The target is a DUF3617 domain-containing protein from Sphingomonadales. Its binding site is a broad, methionine-rich face of β-strands, bordered by helices and loops.

Target sequence: MRLIHTLPLGLAPLALGLALTACGDSTTVADASDPESVADAAANLVRPQAGQYRQTGELVDFTIEGISPEITAQIREGAARGVTEAQTYCITQEQADAGFEDMVREMNSRGDDSCQFSSFEASANTLNATMTCGTQGQGQMTMNLNGTIAETTQDMTMTMDGASPMGSGAMHMVVRTHSERIGDCPG

Starting minibinder, 65 residues: GFSSFFQSLASTLYRAARYVFEKLLEVAEDDDEDDEEREKKLKRFRKSYRALMAFMGGGYEEEEQ

Predicted structure:
């Protein structure tokens, strides 16, 4: 008997070159102080729809060492009223087309050396970034932005940490925002 | 892209920070005679805060010198 069909060894030896990188991969920047690395990671984020957005906020937490709990509560109440005021803004088509990578380049270009990203991670719909301003031991302040970015909504938690100016301890503030597209830009 | 979005985030933080600064200054004025070190800490805190706002929003400066 002759068996001529004996070449089944074409078995997928090389079918792994096709890691189709779908949207949803996360990029963590190895050197967040490098502006081009941060911009490349920011390019992963979806572009928002152009339009008018309405943003609302909520004070989630505020603590500060070196003052009484009674005064801290007064600050918390006032700050909570300040952040809950709704505001609107416009994302133009030019801004939407330029994407988040251009915005990160602008942020890095406008300051002196007092502020920089200290970490940056982005996927198609998530952002987790930390910015640091000032020098350790000299009023250094950090802020973390952590949240989701979609075509018509953005949800961010902003966490700010620094040394308390009123004593030897810390200050901590957490604000949550929600933005939603409500129509076309005015004009 | 989305510079108006980050400007709106910075605006929200600024509105909260007004109440923080106003009250902290009030407390500092009611305290004892050791104002110099506290004034330095408040000045550094304000400087770092303003730097953060400028980095995010690109010139959110509603305070006078």
């Amino acid at each position: 008997m002759r068996l001529i069909h004996t070449l089944p060894l074409g078995l997928a030896p090389l079918a792994l070159g096709l890691a189709l990188t779908a949207c949803g991969d996360s990029t963590t920047v190895a050197d967040a102080s490098d502006p081009e690395s941060v911009a490349d990671a920011a390019a992963n984020l979806v572009r928002p729809q152009a339009g008018q957005y309405r943003q609302t906020g909520e004070l989630v937490d505020f603590t500060i060492e070196g003052i009484s709990p009674e005064i801290t509560a007064q600050i918390r109440e006032g700050a909570a009223r300040g952040v809950t005021e709704a505001q609107t803004y416009c994302i133009t088509q030019e801004q939407a087309d330029a994407g988040f990578e251009d915005m990160v380049r602008e942020m890095n270009s406008r300051g002196d050396d007092s502020c920089q990203f200290s970490s940056f991670e982005a996927s198609a719909n998530t952002l987790n970034a930390t910015m640091t301003c000032g020098t350790q031991g000299q009023g250094q302040m950090t802020m973390n932005l952590n949240g989701t970015i979609a075509e018509t909504t953005q949800d961010m938690t902003m966490t700010m940490d620094g040394a308390s100016p009123m004593g030897s301890g810390a200050m901590h503030m957490v604000v949550r925002t929600h933005s939603e597209r409500i129509g076309d830009c005015p004009g | 892209g989305f510079s108006s979005f980050f400007q709106s985030l910075a605006s929200t933080l600024y509105r909260a920070a007004r109440y923080v600064f106003e009250k902290l200054l009030e407390v500092a004025e009611d305290d004892d005679e050791d104002d110099e070190e506290r004034e330095k800490k408040l000045k550094r805190f304000r400087k770092s805060y303003r730097a953060l706002m400028a980095f995010m929003g690109g010139g959110y400066e509603e305070e006078e010198q």

The binder lays two helices across this site. Helix 1 runs from target Y89 and M103 toward I71 and M166, while helix 2 returns from target P165 past M141 to F117. All structures and effects on binding described here are computed, and none has been tested by experiment. Each candidate is made from, and compared with, the best design so far, called the parent.

## Candidate 1: F6->L/A16->E

Both replacements lie in helix 1, where F6 rests against target M103 and L145, and A16 against target A79 and M173. The candidate ranks lower than the parent. L6 trades target L145 for M107, while E16 leaves target M173 and hydrogen-bonds to the backbone of V83. A carboxylate in nonpolar surroundings may cost more than that bond returns, although the missing ring could also be responsible.

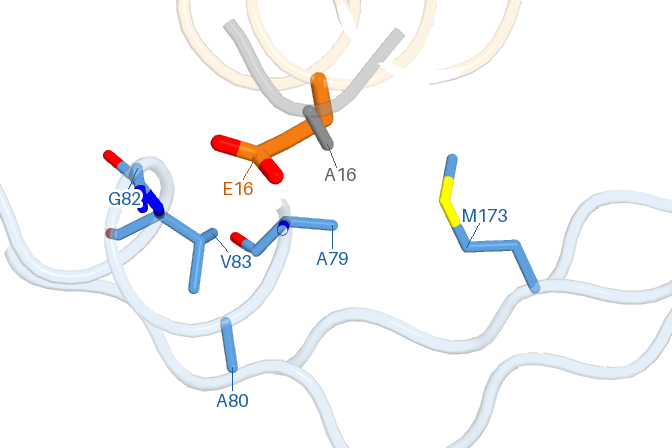
Binder A16->E near target A79, V83 and M173, with the old side chain in gray, the new one in orange and target residues in blue. These views use one predicted model apiece and draw its polar contacts as dashes; the text follows the consensus of the predictions, so the two can differ.

## Candidate 2: L24->I/L52->R

L24 in helix 1 contacts target I64, I67 and M166; L52 in helix 2 sits among target C133, M141, M143 and M160. The modelled interface deteriorates sharply. I24 loses target I67, and R52 only grazes the site. A charge on this sulfur-rich, nonpolar patch is a likely cause, but the two effects cannot be separated.

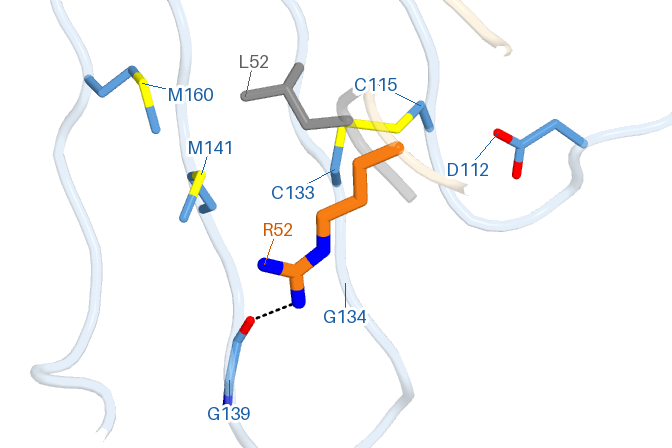
Binder L52->R beside target C115, C133, M141 and M160.

## Candidate 3: F2->I

In the binder's N-terminal loop, F2 lies against target F100 and M103. The prediction is essentially unchanged. I2 merely brushes target Q95 and M103, suggesting that the ring's contacts contribute little at this end of the chain.

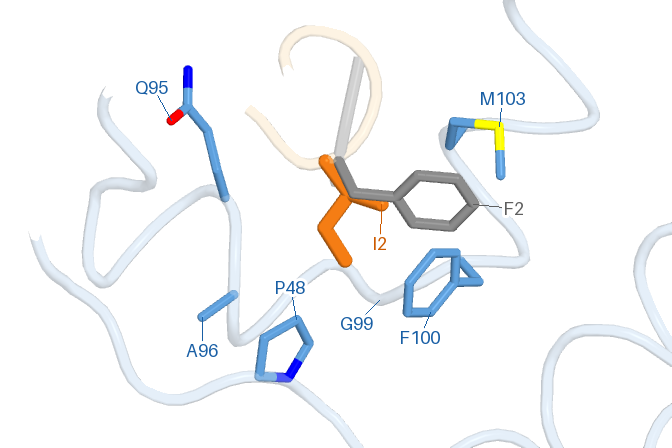
Binder F2->I with target Q95, F100 and M103.

## Candidate 4: R15->Y/M56->Y

R15 in helix 1 hydrogen-bonds to the target backbone at G82 and E85, and M56 in helix 2 touches target M143. This pair comes out behind in the prediction. Y15 stays against target G82 without the hydrogen bonds, and Y56 finds no lasting partner. Either loss may matter; a rigid ring may fit poorly where flexible methionine could adapt.

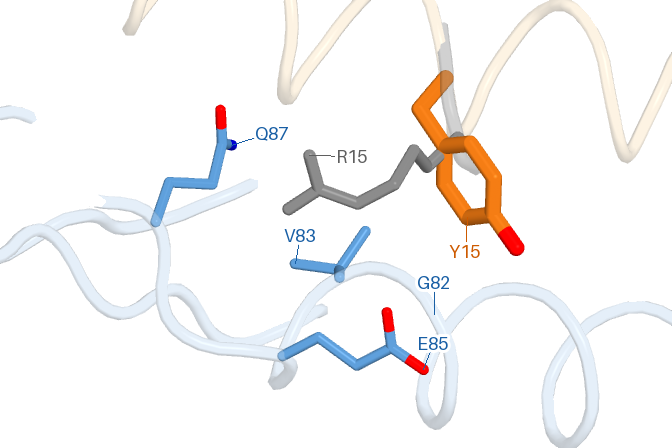
Binder R15->Y alongside target G82, V83, E85 and Q87.

## Candidate 5: V20->K

V20, in helix 1, nestles against target F62 and I75. Its replacement is predicted to destabilize the complex severely. K20 holds no consistent contact, and neighboring binder Y19 loses target G78 and A79. The patch probably needs a nonpolar side chain, since it offers nothing to compensate a charge removed from water.

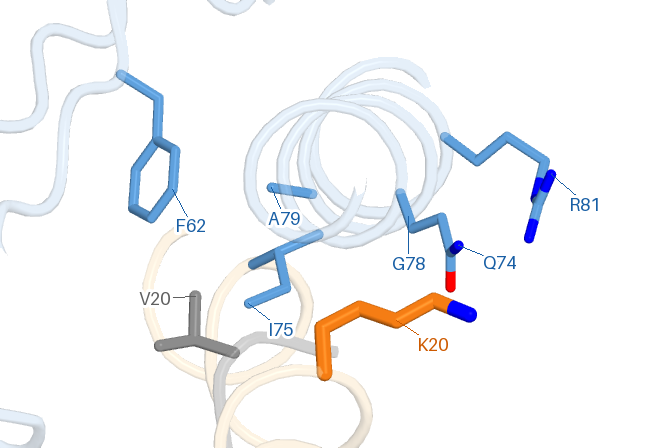
Binder V20->K near target F62, I75, G78 and A79.

## Candidate 6: S4->N/G58->D

Both positions are in binder loops. S4 touches target Y89 and hydrogen-bonds to the backbone of C90, whereas G58 has no stable contact. The candidate ranks level with the parent, which is retained. N4 makes only glancing contacts and D58 remains free, so the serine's hydrogen bond appears dispensable.

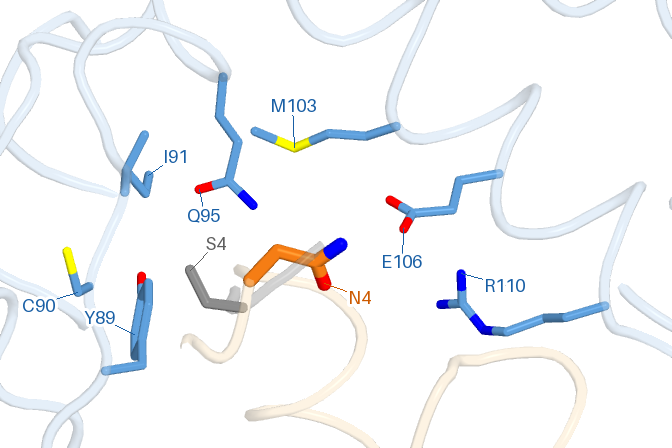
Binder S4->N with target Y89, C90, Q95 and E106.

## Candidate 7: L52->D

Here binder L52, which contacts target C133, M141, M143 and M160, is replaced alone. The result is inferior by the score. D52 touches target C115, C133 and M141 but no longer reaches M143 or M160. Together with the earlier arginine variant, this suggests that a charge of either sign is a poor substitute for leucine's hydrophobic packing.

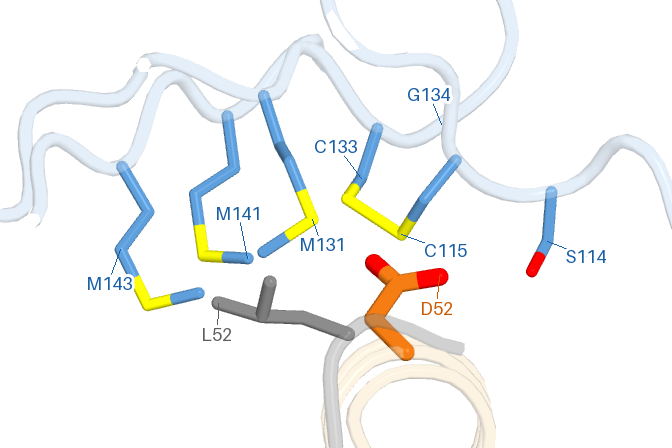
Binder L52->D among target C115, C133, M141 and M143.

## Candidate 8: R38->G

R38, early in helix 2, leans on target M166. Removing its side chain makes no appreciable difference to the ranking, and the parent stays. G38 scarcely reaches target P165, so the arginine's contact is probably peripheral.

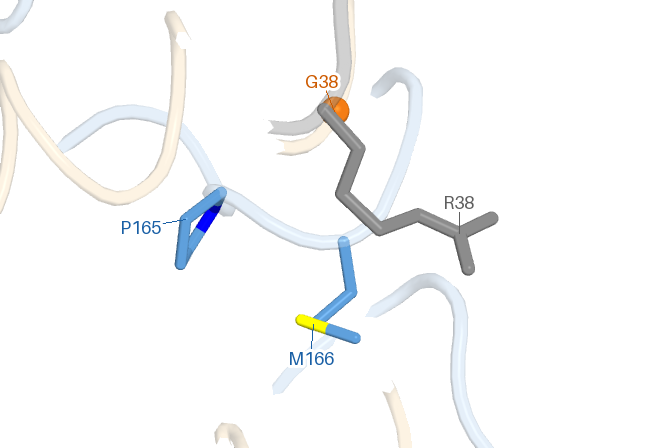
Binder R38->G next to target P165 and M166.

## Candidate 9: K41->R

One turn along helix 2, K41 rests on P165 in a target loop. The modelled interface improves, and this candidate becomes the parent. R41 keeps the contact and adds a hydrogen bond to the backbone of target P165. Arginine's longer reach and multiple donors probably make that carbonyl easier to engage.

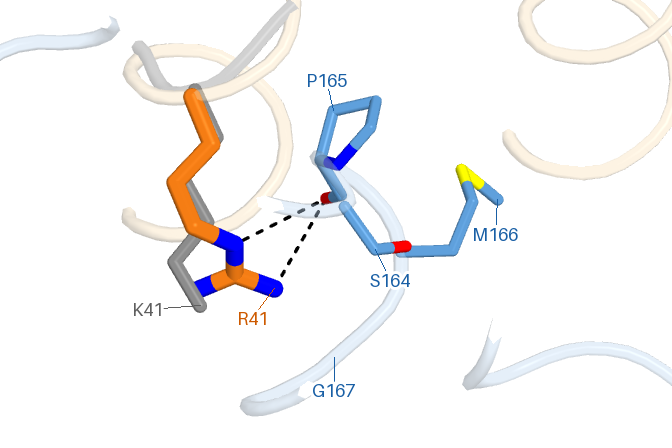
Binder K41->R at the target loop from S164 to G167.

## Candidate 10: R41->D

The newly adopted R41 both touches target P165 and bonds to its backbone. With aspartate there, the design ranks lower. D41 still meets the proline but cannot donate a hydrogen bond to its carbonyl, which supports the explanation offered for arginine. Distant binder F2 also loses contacts, for no evident local reason.

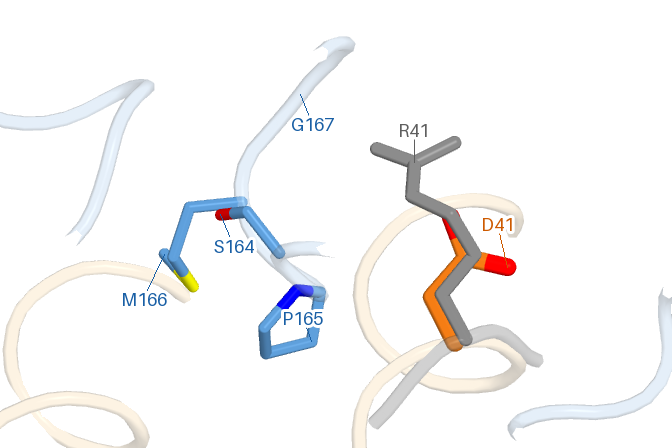
Binder R41->D facing target S164, P165, M166 and G167.

## Candidate 11: F5->Y/R15->N

In helix 1, F5 sits among target Y89, F100 and Q154, while R15 bonds to the target backbone at G82 and E85. The replacements are predicted to destabilize the complex. The binder shifts, bringing Y5 against target P48, I91, Q95 and G99 and letting N15 bond to target Q87. The added hydroxyl may not suit the original pocket, though the loss of arginine could also drive the shift.

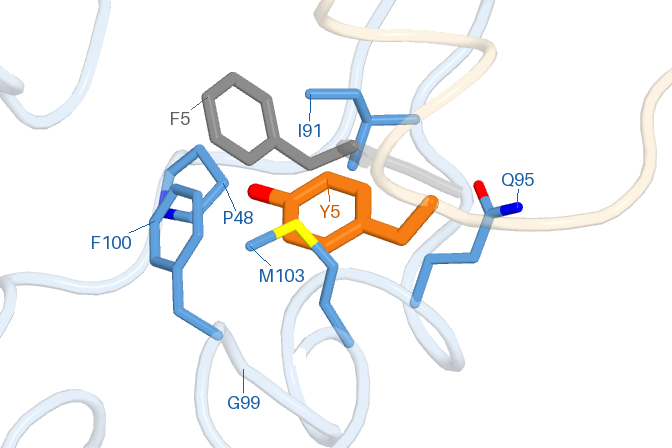
Binder F5->Y near target P48, I91, Q95 and G99, with the old binder superimposed on the new pose.

## Candidate 12: V20->I/F55->N

Binder V20 contacts target F62 and I75. F55, late in helix 2, spans target M107, C115, Q116, F117 and M131, and its backbone bonds to target R110. The candidate falls behind the parent in the prediction. I20 keeps its partners and adds target M173, whereas N55 retains only target C115 and M131. Loss of the ring is therefore the likelier cause, although it is not isolated.

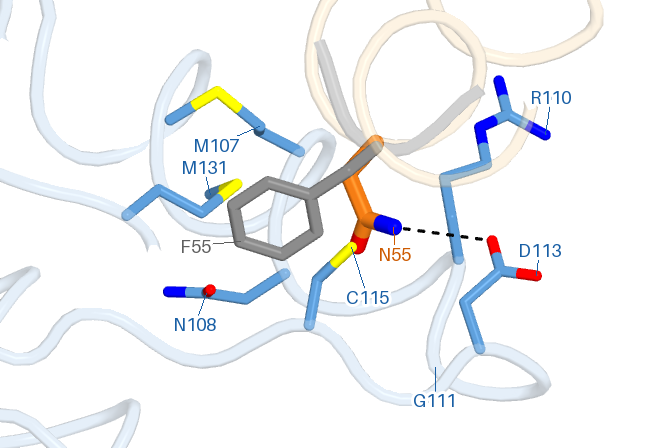
Binder F55->N with target M107, R110, C115 and M131.

## Candidate 13: S3->H/R44->F

S3, in the N-terminal loop, lightly brushes target M103 and E106, and R44 in helix 2 lies against target Q138. This design is superior by the score, so both replacements join R41 in the parent. F44 covers target Q138 and G139, H3 only skims target Y89 and C90, and binder S8 gains a hydrogen bond to target Q87. A flat ring may suit the exposed backbone of the glycine-containing loop, but neither replacement can be credited alone.

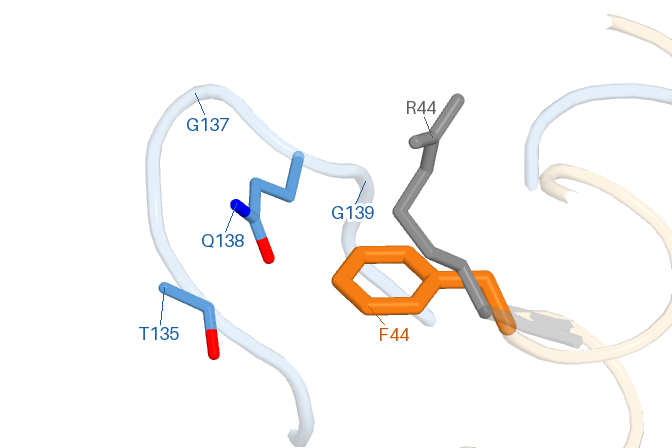
Binder R44->F beside target T135, G137, Q138 and G139.

## Candidate 14: A16->G/F55->N

In the new parent, A16 touches target M173, and F55 contacts target M107, G111, C115, Q116, F117 and M131. The modelled interface deteriorates. G16 makes only faint contact, and N55 keeps just target M131. Asparagine again accompanies a loss of packing, while glycine may also loosen helix 1.

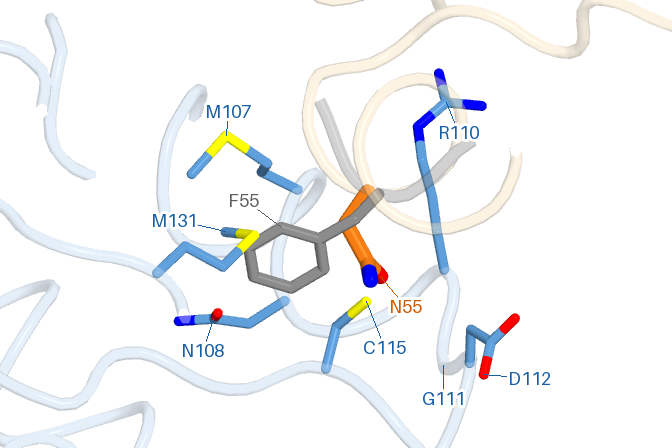
Binder F55->N near target M107, G111, C115 and M131.

## Candidate 15: L24->V/A28->D

Late in helix 1, L24 now bridges target I64, I67, I75, P165 and M166, with A28 at the fringe of target M166. The candidate ranks far lower. V24 loses the target isoleucines, and D28 remains marginal. Valine is probably too short to span the patch, and both new residues favor a helix less than those they replace.

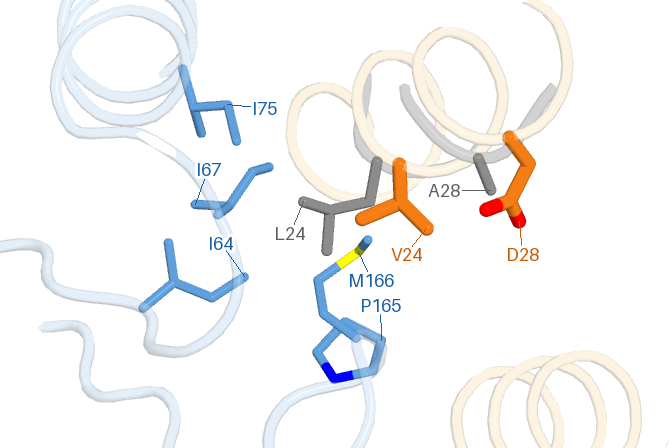
Binder L24->V/A28->D with target I64, I67, I75, P165 and M166.

## Candidate 16: R15->I/F55->H

Binder R15 bonds to the backbone of target G82, and F55 occupies the patch around target M107, F117 and M131. The prediction is about even, and neither replacement is kept. I15 touches target G82 without bonding. H55 retains target M107, C115 and M131, bonds to target N108, and engages target R110 through its backbone. Histidine seems to preserve enough of the ring's role, though opposing effects at the two positions could cancel.

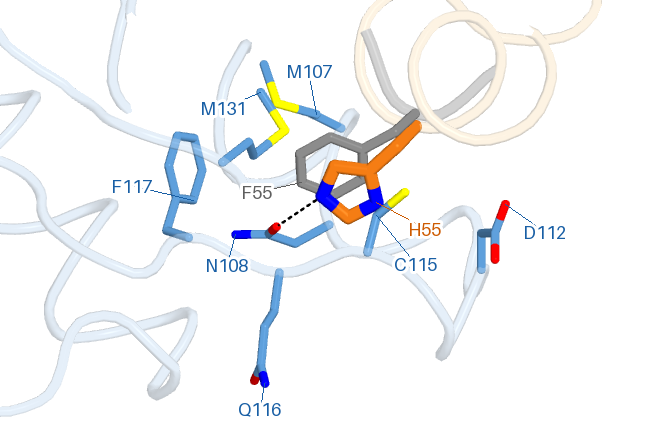
Binder F55->H among target M107, N108, C115 and M131.

## Candidate 17: L24->N/A54->S

Binder L24 links target I64, I67 and I75 with P165 and M166, while A54 in helix 2 hardly reaches target R110. The pair proves inferior by the score. N24 bonds to the backbone of target P165 but abandons the isoleucines, and the backbone of S54 bonds to target R110. The new polar contacts apparently fail to repay the lost hydrophobic packing.

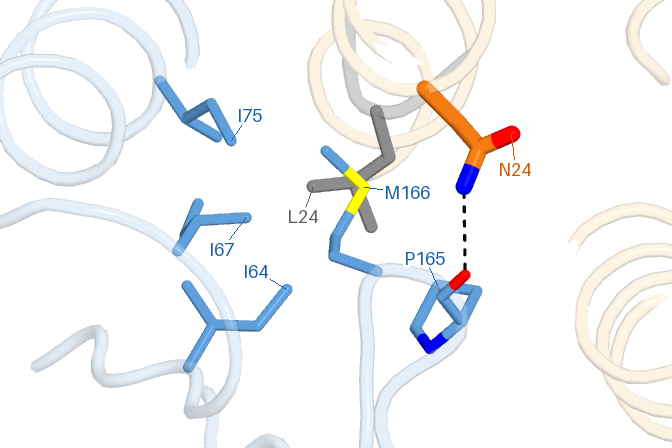
Binder L24->N near target I64, I67, I75, P165 and M166.

## Candidate 18: V27->W/Y49->H

V27 in helix 1 meets target I71 and M166, and Y49 in helix 2 rests on target M141. This candidate comes out far behind in the prediction. W27 exchanges target M166 for I67, H49 has no persistent contact, and binder R38 and L42 lose target M166 and P165, respectively. Tryptophan's bulk may disturb that loop, and the smaller, more polar histidine may add a separate cost.

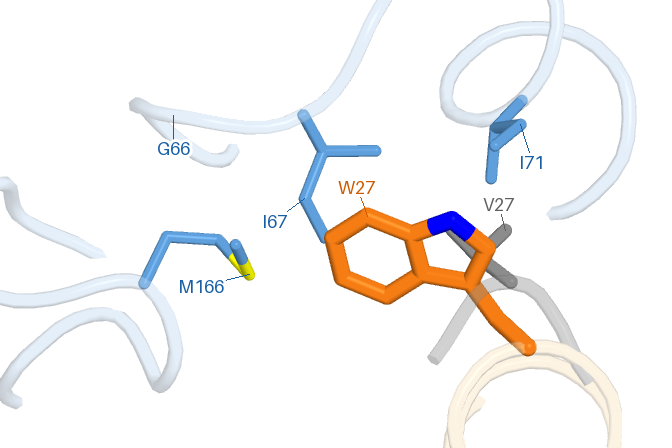
Binder V27->W beside target G66, I67, I71 and M166.

## The resulting design and the preferences of the site

The best design overall is candidate 13, which carries S3->H/K41->R/R44->F. It ranks higher than the starting design, and its interface is predicted with confidence.

Final sequence: GFHSFFQSLASTLYRAARYVFEKLLEVAEDDDEDDEEREKRLKFFRKSYRALMAFMGGGYEEEEQ

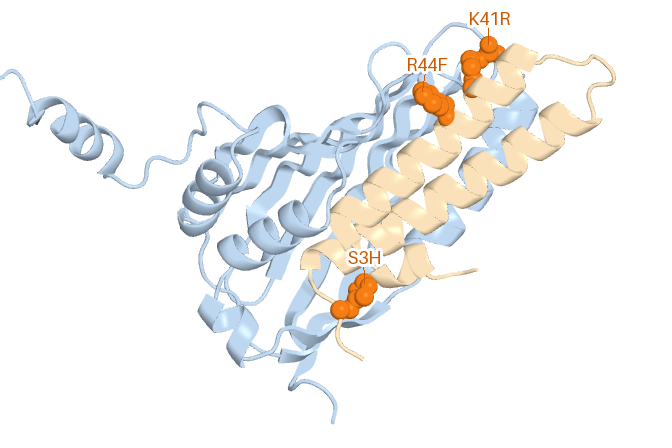
The final complex, with the target in pale blue, the binder in pale orange and the side chains that differ from the start as orange spheres.

The predictions favor a continuous hydrophobic face across both binder helices. In the model, F5, F6, L9, L13, A16, Y19, V20, L24 and V27 supply it on helix 1, and F45, Y49, L52, F55 and M56 on helix 2. Single replacements give the clearest support for aliphatic side chains at binder positions 20 and 52. Paired replacements point less firmly to leucine at 24 and a ring at 55, where histidine may serve in place of phenylalanine.

At the rim, the predictions favor arginine at binder position 41, donating a hydrogen bond to the backbone of target P165, and phenylalanine at 44 in combination with histidine at 3. The small hydroxyl side chains of binder S8, S11 and T12 form a polar network with target Q55 and Q87, although none was varied. Binder positions 2, 4, 38 and 58 tolerate the replacements tried.

The changes most clearly disfavored are lysine at binder position 20 and aspartate at 41 or 52. With less certainty, the predictions also argue against β-branched or polar residues at 24, glutamate or glycine at 16, asparagine at 55, and tryptophan at 27 combined with histidine at 49. Overall, they favor a new hydrogen bond when it leaves the hydrophobic packing largely intact.